Scientist: The target is a bacterial Bro-N domain-containing protein: MTNNIFEQIKKINEYGQEYWSARDLCKLLGYTEYGKFLPAIERAKESCKNSGQNIDDHFAGVSDMVKIGSGAERTVEDYSLSRYACYLIAQNGDPRKEEIALAQTYFVIQTRKQEVQQQL

The starting nanobody, numbered sequentially along its chain: QVQLVESGGGLVQAEGSLRLSCLVSGDVSFNGPAGWYRQAPGKQREFVARIILFGLTEYADSVRGRFTISKDNSKKTLYLQMGSLQPEDTAVYYCRLESSRFYWGQGTQVTVSS

Co-folded model of the target and the binder:
């Protein structure tokens, strides 16, 4: 009945593809600074590559110019993440963090549901 | 500041091949949807091919099986390999990148002679 918090931050683009923002995921995983989250992303990319998957199929870097309150422009860095990328990030996060454990559970369960549906 | 520059167009005989390139420069991500459109004289610009998020490709029915879109993220370059070219493929080909807005190249002419 209650929507899962990781499902609540899911985005869907105009082509019907689901994805997650790395900055949004960072907050839900309890990281206070995006810079401290980046090593977990890099470990997840390495796991993706070492398992024979294409990194670009799961981790899409986003870099764009935005105007800030002073009127100056700055680049904002982010990732558009597949469901599998989110799973790998949770697996490569600090296991002592409760938010990481919750994410691991969510993404494993949802992956199993997708596998069951695809077998039908 | 952000520029998309197409190259690789030209004159080719029917059944020939061409490879178009689109170099993206400037402070913009290259991982958003990116694709090729074309416009023949007197016609509206039409979709040809695109790569959407996570590397999935989409093609117009008229080019499916003959054209292949790809990209090289390290070079920020989008490619269109065009095979089995026919006179009706004659058009100006434009690359487009989706980010916070749409960015267009200036186009490259492809002319297929019979």
């Amino acid at each position: 009945m209650t929507n899962n918090i990781f499902e609540q931050i899911k985005k869907i683009n105009e082509y019907g593809q689901e994805y997650w923002s790395a900055r949004d995921l960072c907050k839900l995983l309890g990281y206070t600074e995006y810079g401290k989250f980046l090593p977990a992303i890099e470990r997840a990319k390495e796991s993706c590559k070492n398992s024979g998957q294409n990194i670009d199929d799961h981790f899409a870097g986003v870099s764009d110019m935005v105007k800030i309150g002073s009127g100056a422009e700055r680049t904002v860095e982010d990732y558009s993440l597949s469901r599998y990328a989110c799973y790998l990030i949770a697996q490569n996060g600090d296991p002592r963090k409760e938010e990481i454990a919750l994410a691991q559970t969510y993404f494993v369960i949802q992956t199993r549901k997708q596998e069951v549906q695809q077998q039908l | 500041q952000v520029q998309l520059v197409e190259s690789g167009g030209g004159l080719v005989q029917a059944e020939g091949s061409l490879r178009l390139s689109c170099l993206v420069s400037g402070d913009v991500s290259f991982n958003g949807p990116a694709g090729w459109y074309r416009q023949a004289p007197g016609k509206q610009r039409e979709f040809v091919a695109r790569i959407i998020l996570f590397g999935l490709t989409e093609y117009a029915d008229s080019v499916r099986g003959r054209f292949t879109i790809s990209k090289d993220n390290s070079k920020k370059t989008l490619y269109l390999q065009m095979g089995s070219l026919q006179p009706e493929d004659t058009a100006v080909y434009y690359c487009r990148l989706e980010s916070s807005r749409f960015y267009w190249g200036q186009g490259t002419q492809v002319t297929v002679s019979s």

Colleague: Every structure and binding effect here is a computational prediction, not a measurement.

Scientist: Binder Arg50 and Ile52 lie against target Tyr15. Ile52 also meets target Gln17, while Leu53 hydrogen-bonds to Gln17 through its backbone and rests on target Tyr19 and Ser80. Does Arg50Val + Ile52Thr + Leu53Ile improve complementarity?

Colleague: No, predicted binding worsens sharply, and no reliable pose emerges. Shortening or rebranching these CDR2 side chains probably spoils their fit.

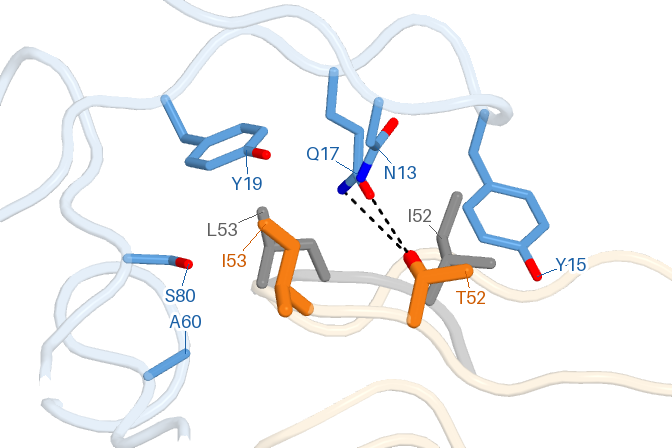
Leu53Ile and Ile52Thr near target Tyr15, Gln17 and Tyr19, with old side chains gray, new ones orange and target residues blue. Here and below, any dashes link polar atoms that lie close in one sampled model; the description keeps to bonds found in a majority of the models.

Scientist: Would you keep Asp27Asn + Phe54Leu + Ser99Gly + Tyr103Gly? Asp27 hydrogen-bonds to target Thr75, and Phe54 nestles among target Tyr19, Asp57, His58, Ser80, Leu81 and Ser82. Ser99 grazes target Ser63; Tyr103 has no lasting partner.

Colleague: Drop it; computed binding suffers badly, and the placement is uncertain. Leucine may not fill the space a flat aromatic ring occupies, though the other edits could contribute.

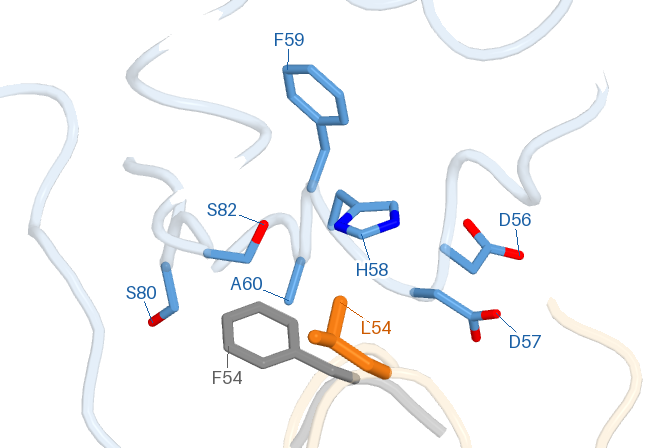
Phe54Leu near target Asp57, His58 and Ser80, overlaid on the parent's pose.

Scientist: Asn31 touches target Ala60 and hydrogen-bonds to target Gly61's backbone, while Leu56 skims target Gln17. Does Asn31Tyr + Leu53Val + Phe54Leu + Leu56Ile help, or is it a liability?

Colleague: It's a major predicted liability, with no dependable pose. Shrinking binder residues 53 and 54 together plausibly loosens CDR2's main grip.

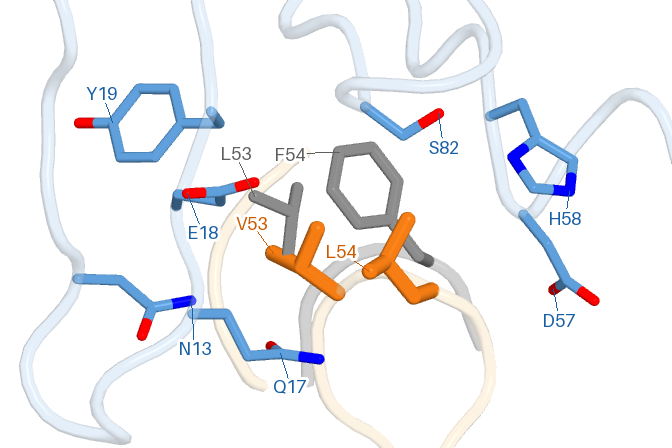
Phe54Leu and Leu53Val near target Gln17, Tyr19 and His58.

Scientist: Does Asn31Ser + Pro33Ile + Ser99Tyr improve the fit? Besides Asn31 and Ser99, that changes Pro33, which sits against target Tyr15.

Colleague: Yes, predicted binding improves, and this becomes the parent sequence. Ser31 preserves asparagine's contacts, Ile33 still meets Tyr15, and Tyr99 brushes target Val62, Ser63 and Asp64. Binder Ser29 gains a hydrogen bond to target Gly61's backbone. That bond or the larger side chains may help, but no edit is isolated.

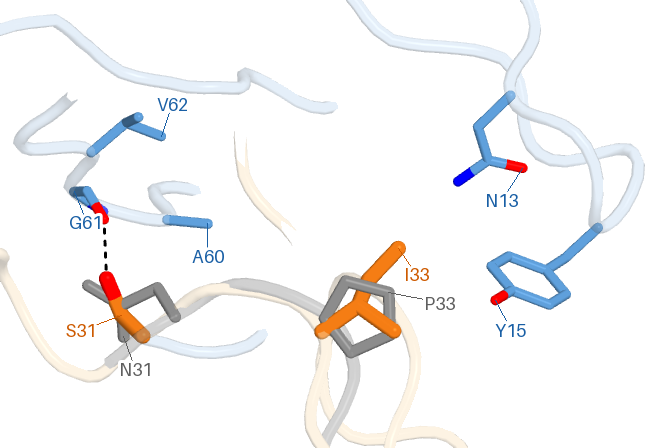
Asn31Ser and Pro33Ile near target Tyr15, Ala60 and Gly61.

Scientist: Ser29 now hydrogen-bonds to the target backbone from Gly61 to Ser63, and Ser31 bonds to Gly61. Gly55 grazes target Asp57, and Leu56 target Gln17. Keep or drop Ser29Ile + Ser31Pro + Gly55Ser + Leu56Glu?

Colleague: Keep it; modelled binding improves, making this the parent sequence. Ile29 lies on target Gly61 and Val62, its backbone bonding to Ser63. Ser55 hydrogen-bonds to target Asp57, and Leu53 now presses on target Gln17. Pro31 and Glu56 make only glancing contact. Nonpolar packing and a hydroxyl paired with a carboxylate may outweigh the lost bonds.

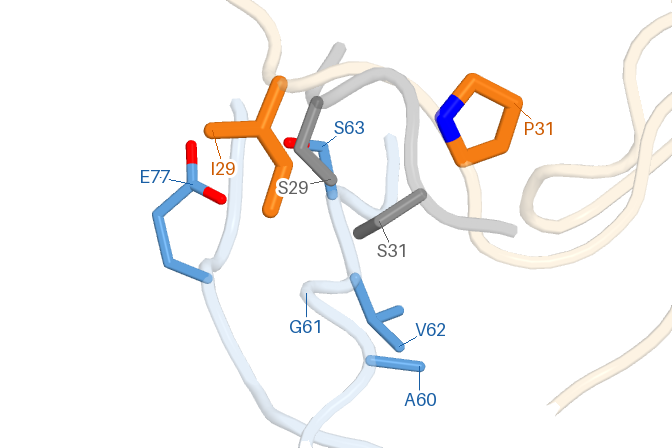
Ser29Ile and Ser31Pro near target Gly61, Val62 and Ser63.

Scientist: Is Arg50Lys + Ile52Leu + Phe54Leu a help or a liability? It alters residues facing target Tyr15, Gln17 and the His58 patch.

Colleague: A severe liability in the prediction, which finds no convincing pose. Charge and hydrophobic character are preserved, so shape probably matters.

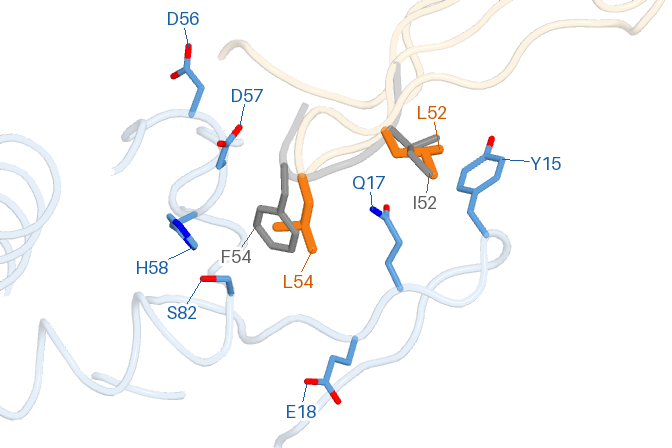
Phe54Leu and Ile52Leu near target Tyr15, Gln17 and His58, overlaid on the parent's pose.

Scientist: Does Ile29Ala + Ile52Trp + Phe54Tyr + Glu56Ser improve complementarity? The old residues touch target Val62, Tyr15, His58 and, lightly, Gln17, respectively.

Colleague: No, predicted binding falls steeply, and the docking is unresolved. Tryptophan and tyrosine's hydroxyl may crowd CDR2's site, while alanine offers Val62 little.

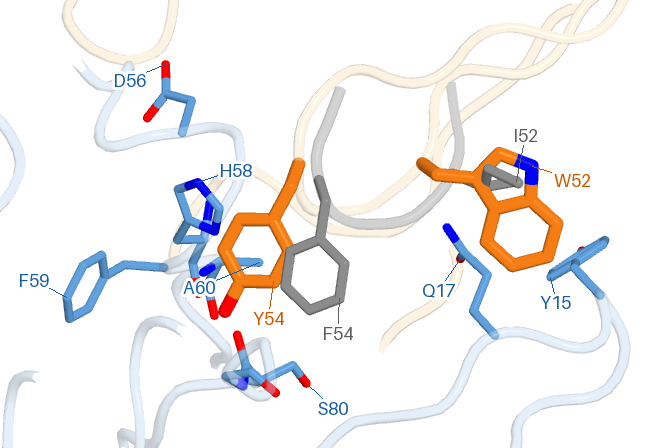
Phe54Tyr and Ile52Trp near target Tyr15, Gln17 and His58, overlaid on the parent's pose.

Scientist: Would you keep Asp27Arg + Ile52Ser + Phe54Gln + Ser55Ala? Asp27 now only skims target Thr75 and Glu77; the rest meet target Tyr15, His58 and Asp57.

Colleague: Drop it; expected binding is far weaker, without a trustworthy pose. Polar replacements likely sacrifice hydrophobic packing, and alanine lacks the hydroxyl that bonds to Asp57.

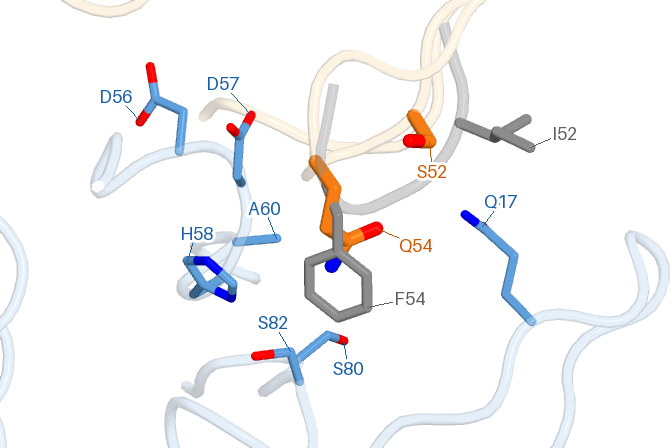
Phe54Gln and Ile52Ser near target Gln17, Asp57 and His58, overlaid on the parent's pose.

Scientist: Ile29 covers target Val62, Leu53 and Phe54 flank target Tyr19, and Tyr99 now rests on target Ser63. Does Ile29Ser + Leu53Gly + Phe54Arg + Tyr99Ser help or hurt?

Colleague: It hurts predicted binding greatly, and no clear pose forms. Much nonpolar surface disappears, and arginine apparently cannot compensate, despite target Asp57 nearby.

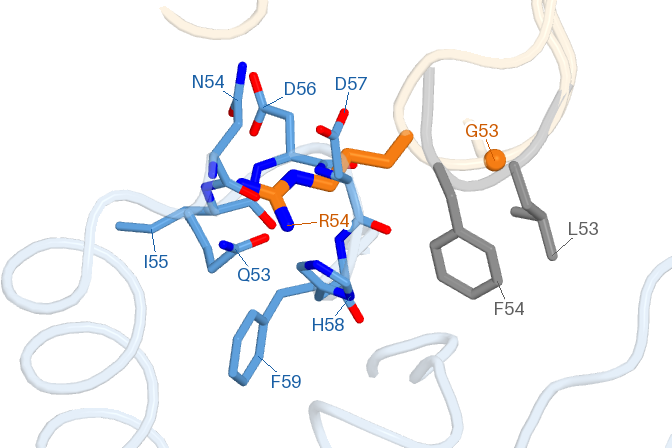
Phe54Arg and Leu53Gly with target Asp56, Asp57 and His58, overlaid on the parent's pose.

Scientist: Does Leu53Val + Phe54Leu + Ser55Asp + Tyr99Gly improve the fit? Those positions contact target Tyr19, His58, Asp57 and Ser63.

Colleague: No, computed binding is much worse and the arrangement uncertain. Beyond the reduced packing, binder Asp55 could repel target Asp57.

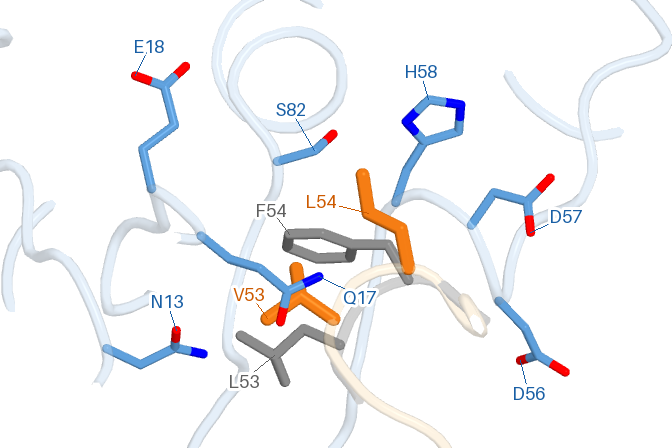
Phe54Leu and Leu53Val near target Gln17, Asp57 and His58, overlaid on the parent's pose.

Scientist: Keep or drop Ile29Leu + Leu53Phe + Phe54Arg + Tyr103Glu? Tyr103 brushes target Met65; the others lie on target Val62, Tyr19 and His58.

Colleague: Drop it; predicted binding suffers heavily, with no credible pose. A ring at binder position 53 seems not to replace the one at 54.

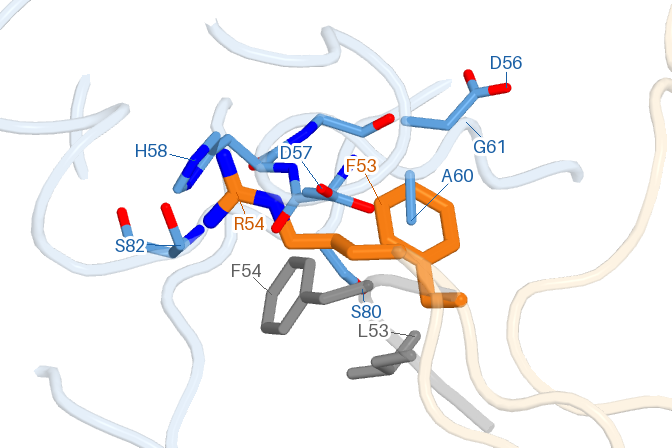
Phe54Arg and Leu53Phe near target Asp57, His58 and Ser80, overlaid on the parent's pose.

Scientist: Val28 rests on target Ser63, and Gly32 grazes target Ala60 and Gly61. With Asp27 near target Thr75 and Leu53 on target Tyr19, is Asp27Asn + Val28Gln + Gly32Val + Leu53Ala an asset or a liability?

Colleague: A large predicted liability; the binder finds no reliable position even with Phe54 intact. Alanine may leave a gap, and replacing glycine may strain CDR1.

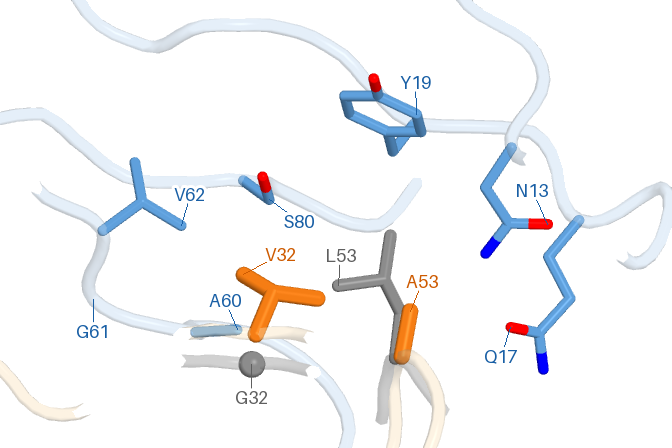
Leu53Ala and Gly32Val near target Tyr19, Ala60 and Gly61.

Scientist: Phe30 skims target Gly61, and Tyr99 meets target Ser63. Ile33 touches target Tyr15, and Glu98 hydrogen-bonds to it while sitting near like-charged target Glu14. Does Phe30Gln + Ile33Trp + Glu98Met + Tyr99Ser improve complementarity?

Colleague: No, modelled binding worsens markedly, leaving the pose in doubt. Any relief from repulsion may be outweighed by losing the hydrogen bond and crowding Tyr15.

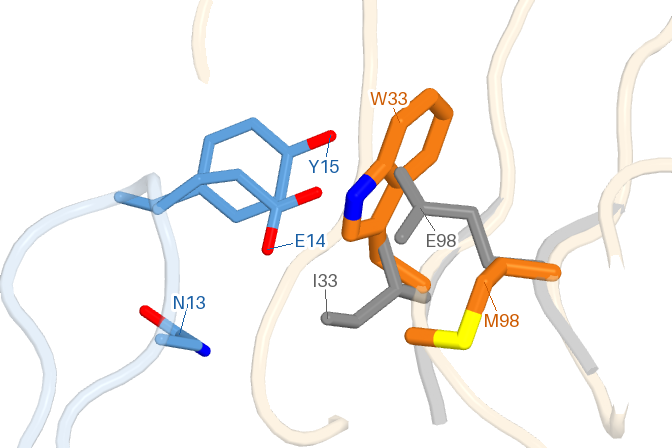
Ile33Trp and Glu98Met near target Glu14 and Tyr15, overlaid on the parent's pose.

Scientist: Would you keep Ile29Ser + Pro31Asn + Ser55Gly + Glu56Ile? Ile29 covers target Gly61 and Val62, Ser55 bonds to target Asp57, and Pro31 and Glu56 graze target Gly61 and Gln17.

Colleague: Drop it; predicted binding suffers, though less drastically. Asn31 regains its bond to Gly61, and Tyr99 bonds to the target backbone at Ser63 and Asp64. But Ser29 makes only slight contact, the Asp57 bond vanishes, and Leu53 eases off Gln17. Those losses seem to matter more than the added hydrogen bonds.

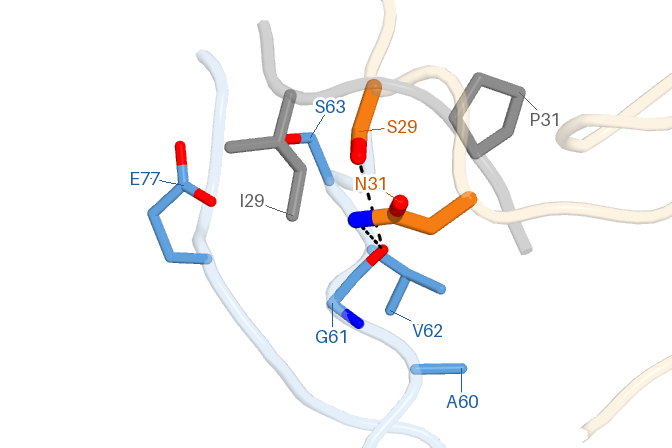
Ile29Ser and Pro31Asn near target Gly61, Val62 and Ser63.

Scientist: Arg96 hydrogen-bonds to target Tyr15, Arg50 lies against it, and Ile29 sits on target Val62. Does Ile29Tyr + Arg50Gln + Arg96Leu help or hurt?

Colleague: It hurts computed binding substantially. Tyr29 trades Val62 for packing and a hydrogen bond with target Tyr79, and Tyr99 bonds to target Glu77. Gln50 still touches Tyr15, but Leu96 and Ile33 lose it, and Leu53 stops pressing on target Gln17. The weakened hold around Tyr15 is a likely cause.

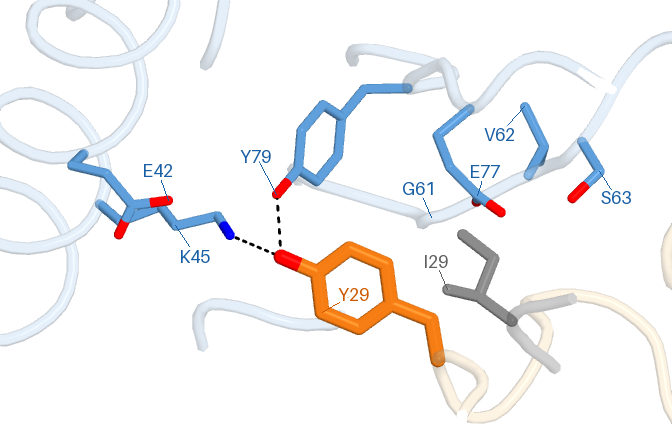
Ile29Tyr near target Gly61, Val62 and Tyr79.

Scientist: Does Ile33Asn + Ile52Trp + Phe54His + Glu56Gln improve the fit? Both isoleucines touch target Tyr15, Phe54 meets target His58, and Glu56 skims target Gln17.

Colleague: No, predicted binding is far poorer, with no settled pose. Histidine's smaller, polar ring may suit the site badly, and both changes beside Tyr15 could disturb packing.

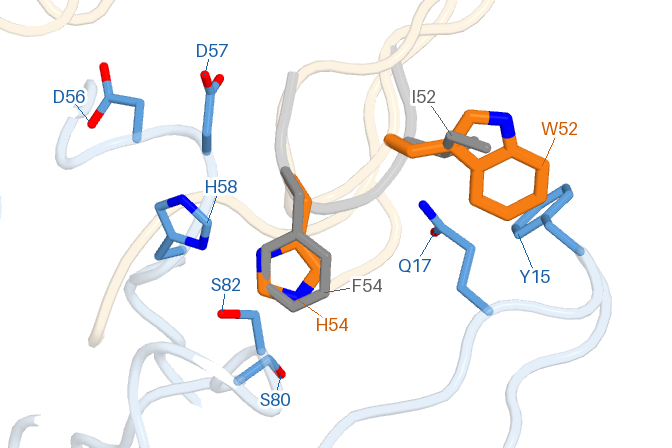
Phe54His and Ile52Trp near target Tyr15, Gln17 and His58, overlaid on the parent's pose.

Scientist: Which design comes out best?

Colleague: The parent sequence carrying Ser29Ile + Asn31Pro + Pro33Ile + Gly55Ser + Leu56Glu + Ser99Tyr relative to the start. Its predicted binding is far better than the original's, with moderate confidence in the interface: QVQLVESGGGLVQAEGSLRLSCLVSGDVIFPGIAGWYRQAPGKQREFVARIILFSETEYADSVRGRFTISKDNSKKTLYLQMGSLQPEDTAVYYCRLEYSRFYWGQGTQVTVSS

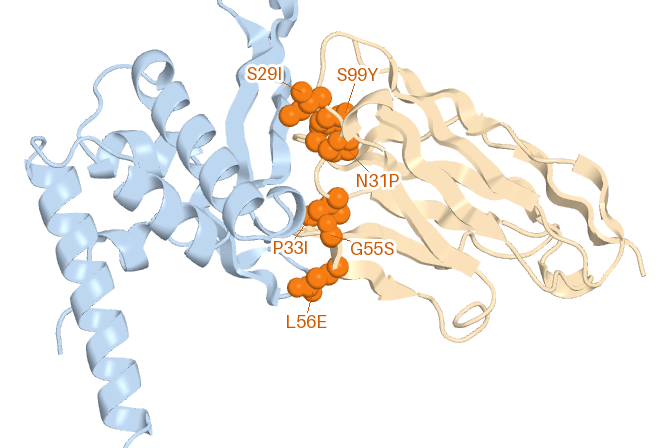
The final complex, with the target pale blue, the binder pale orange and side chains that differ from the start as orange spheres.

Scientist: So what does this target want from a binder?

Colleague: The predictions favor a snug hydrophobic CDR2: Phe54 in the patch around target Tyr19, His58 and Ser80, Leu53 beside it, and Ile52 against target Tyr15 and Gln17. Every variant altering these fares far worse, though always with other edits present.

They also favor surrounding target Tyr15 with packing from binder Ile33 and Arg50 and hydrogen bonds from Arg96 and Glu98. Along the target strand from Gly61 to Ser63, they prefer packing by binder Val28, Ile29 and Tyr99. Polar binder residues Ser55 and Asn73 suit target Asp57 and Asp56.

The predictions argue against resizing or adding polarity at binder positions 52 to 54, placing an acid opposite target Asp57, and trading close packing for extra hydrogen bonds.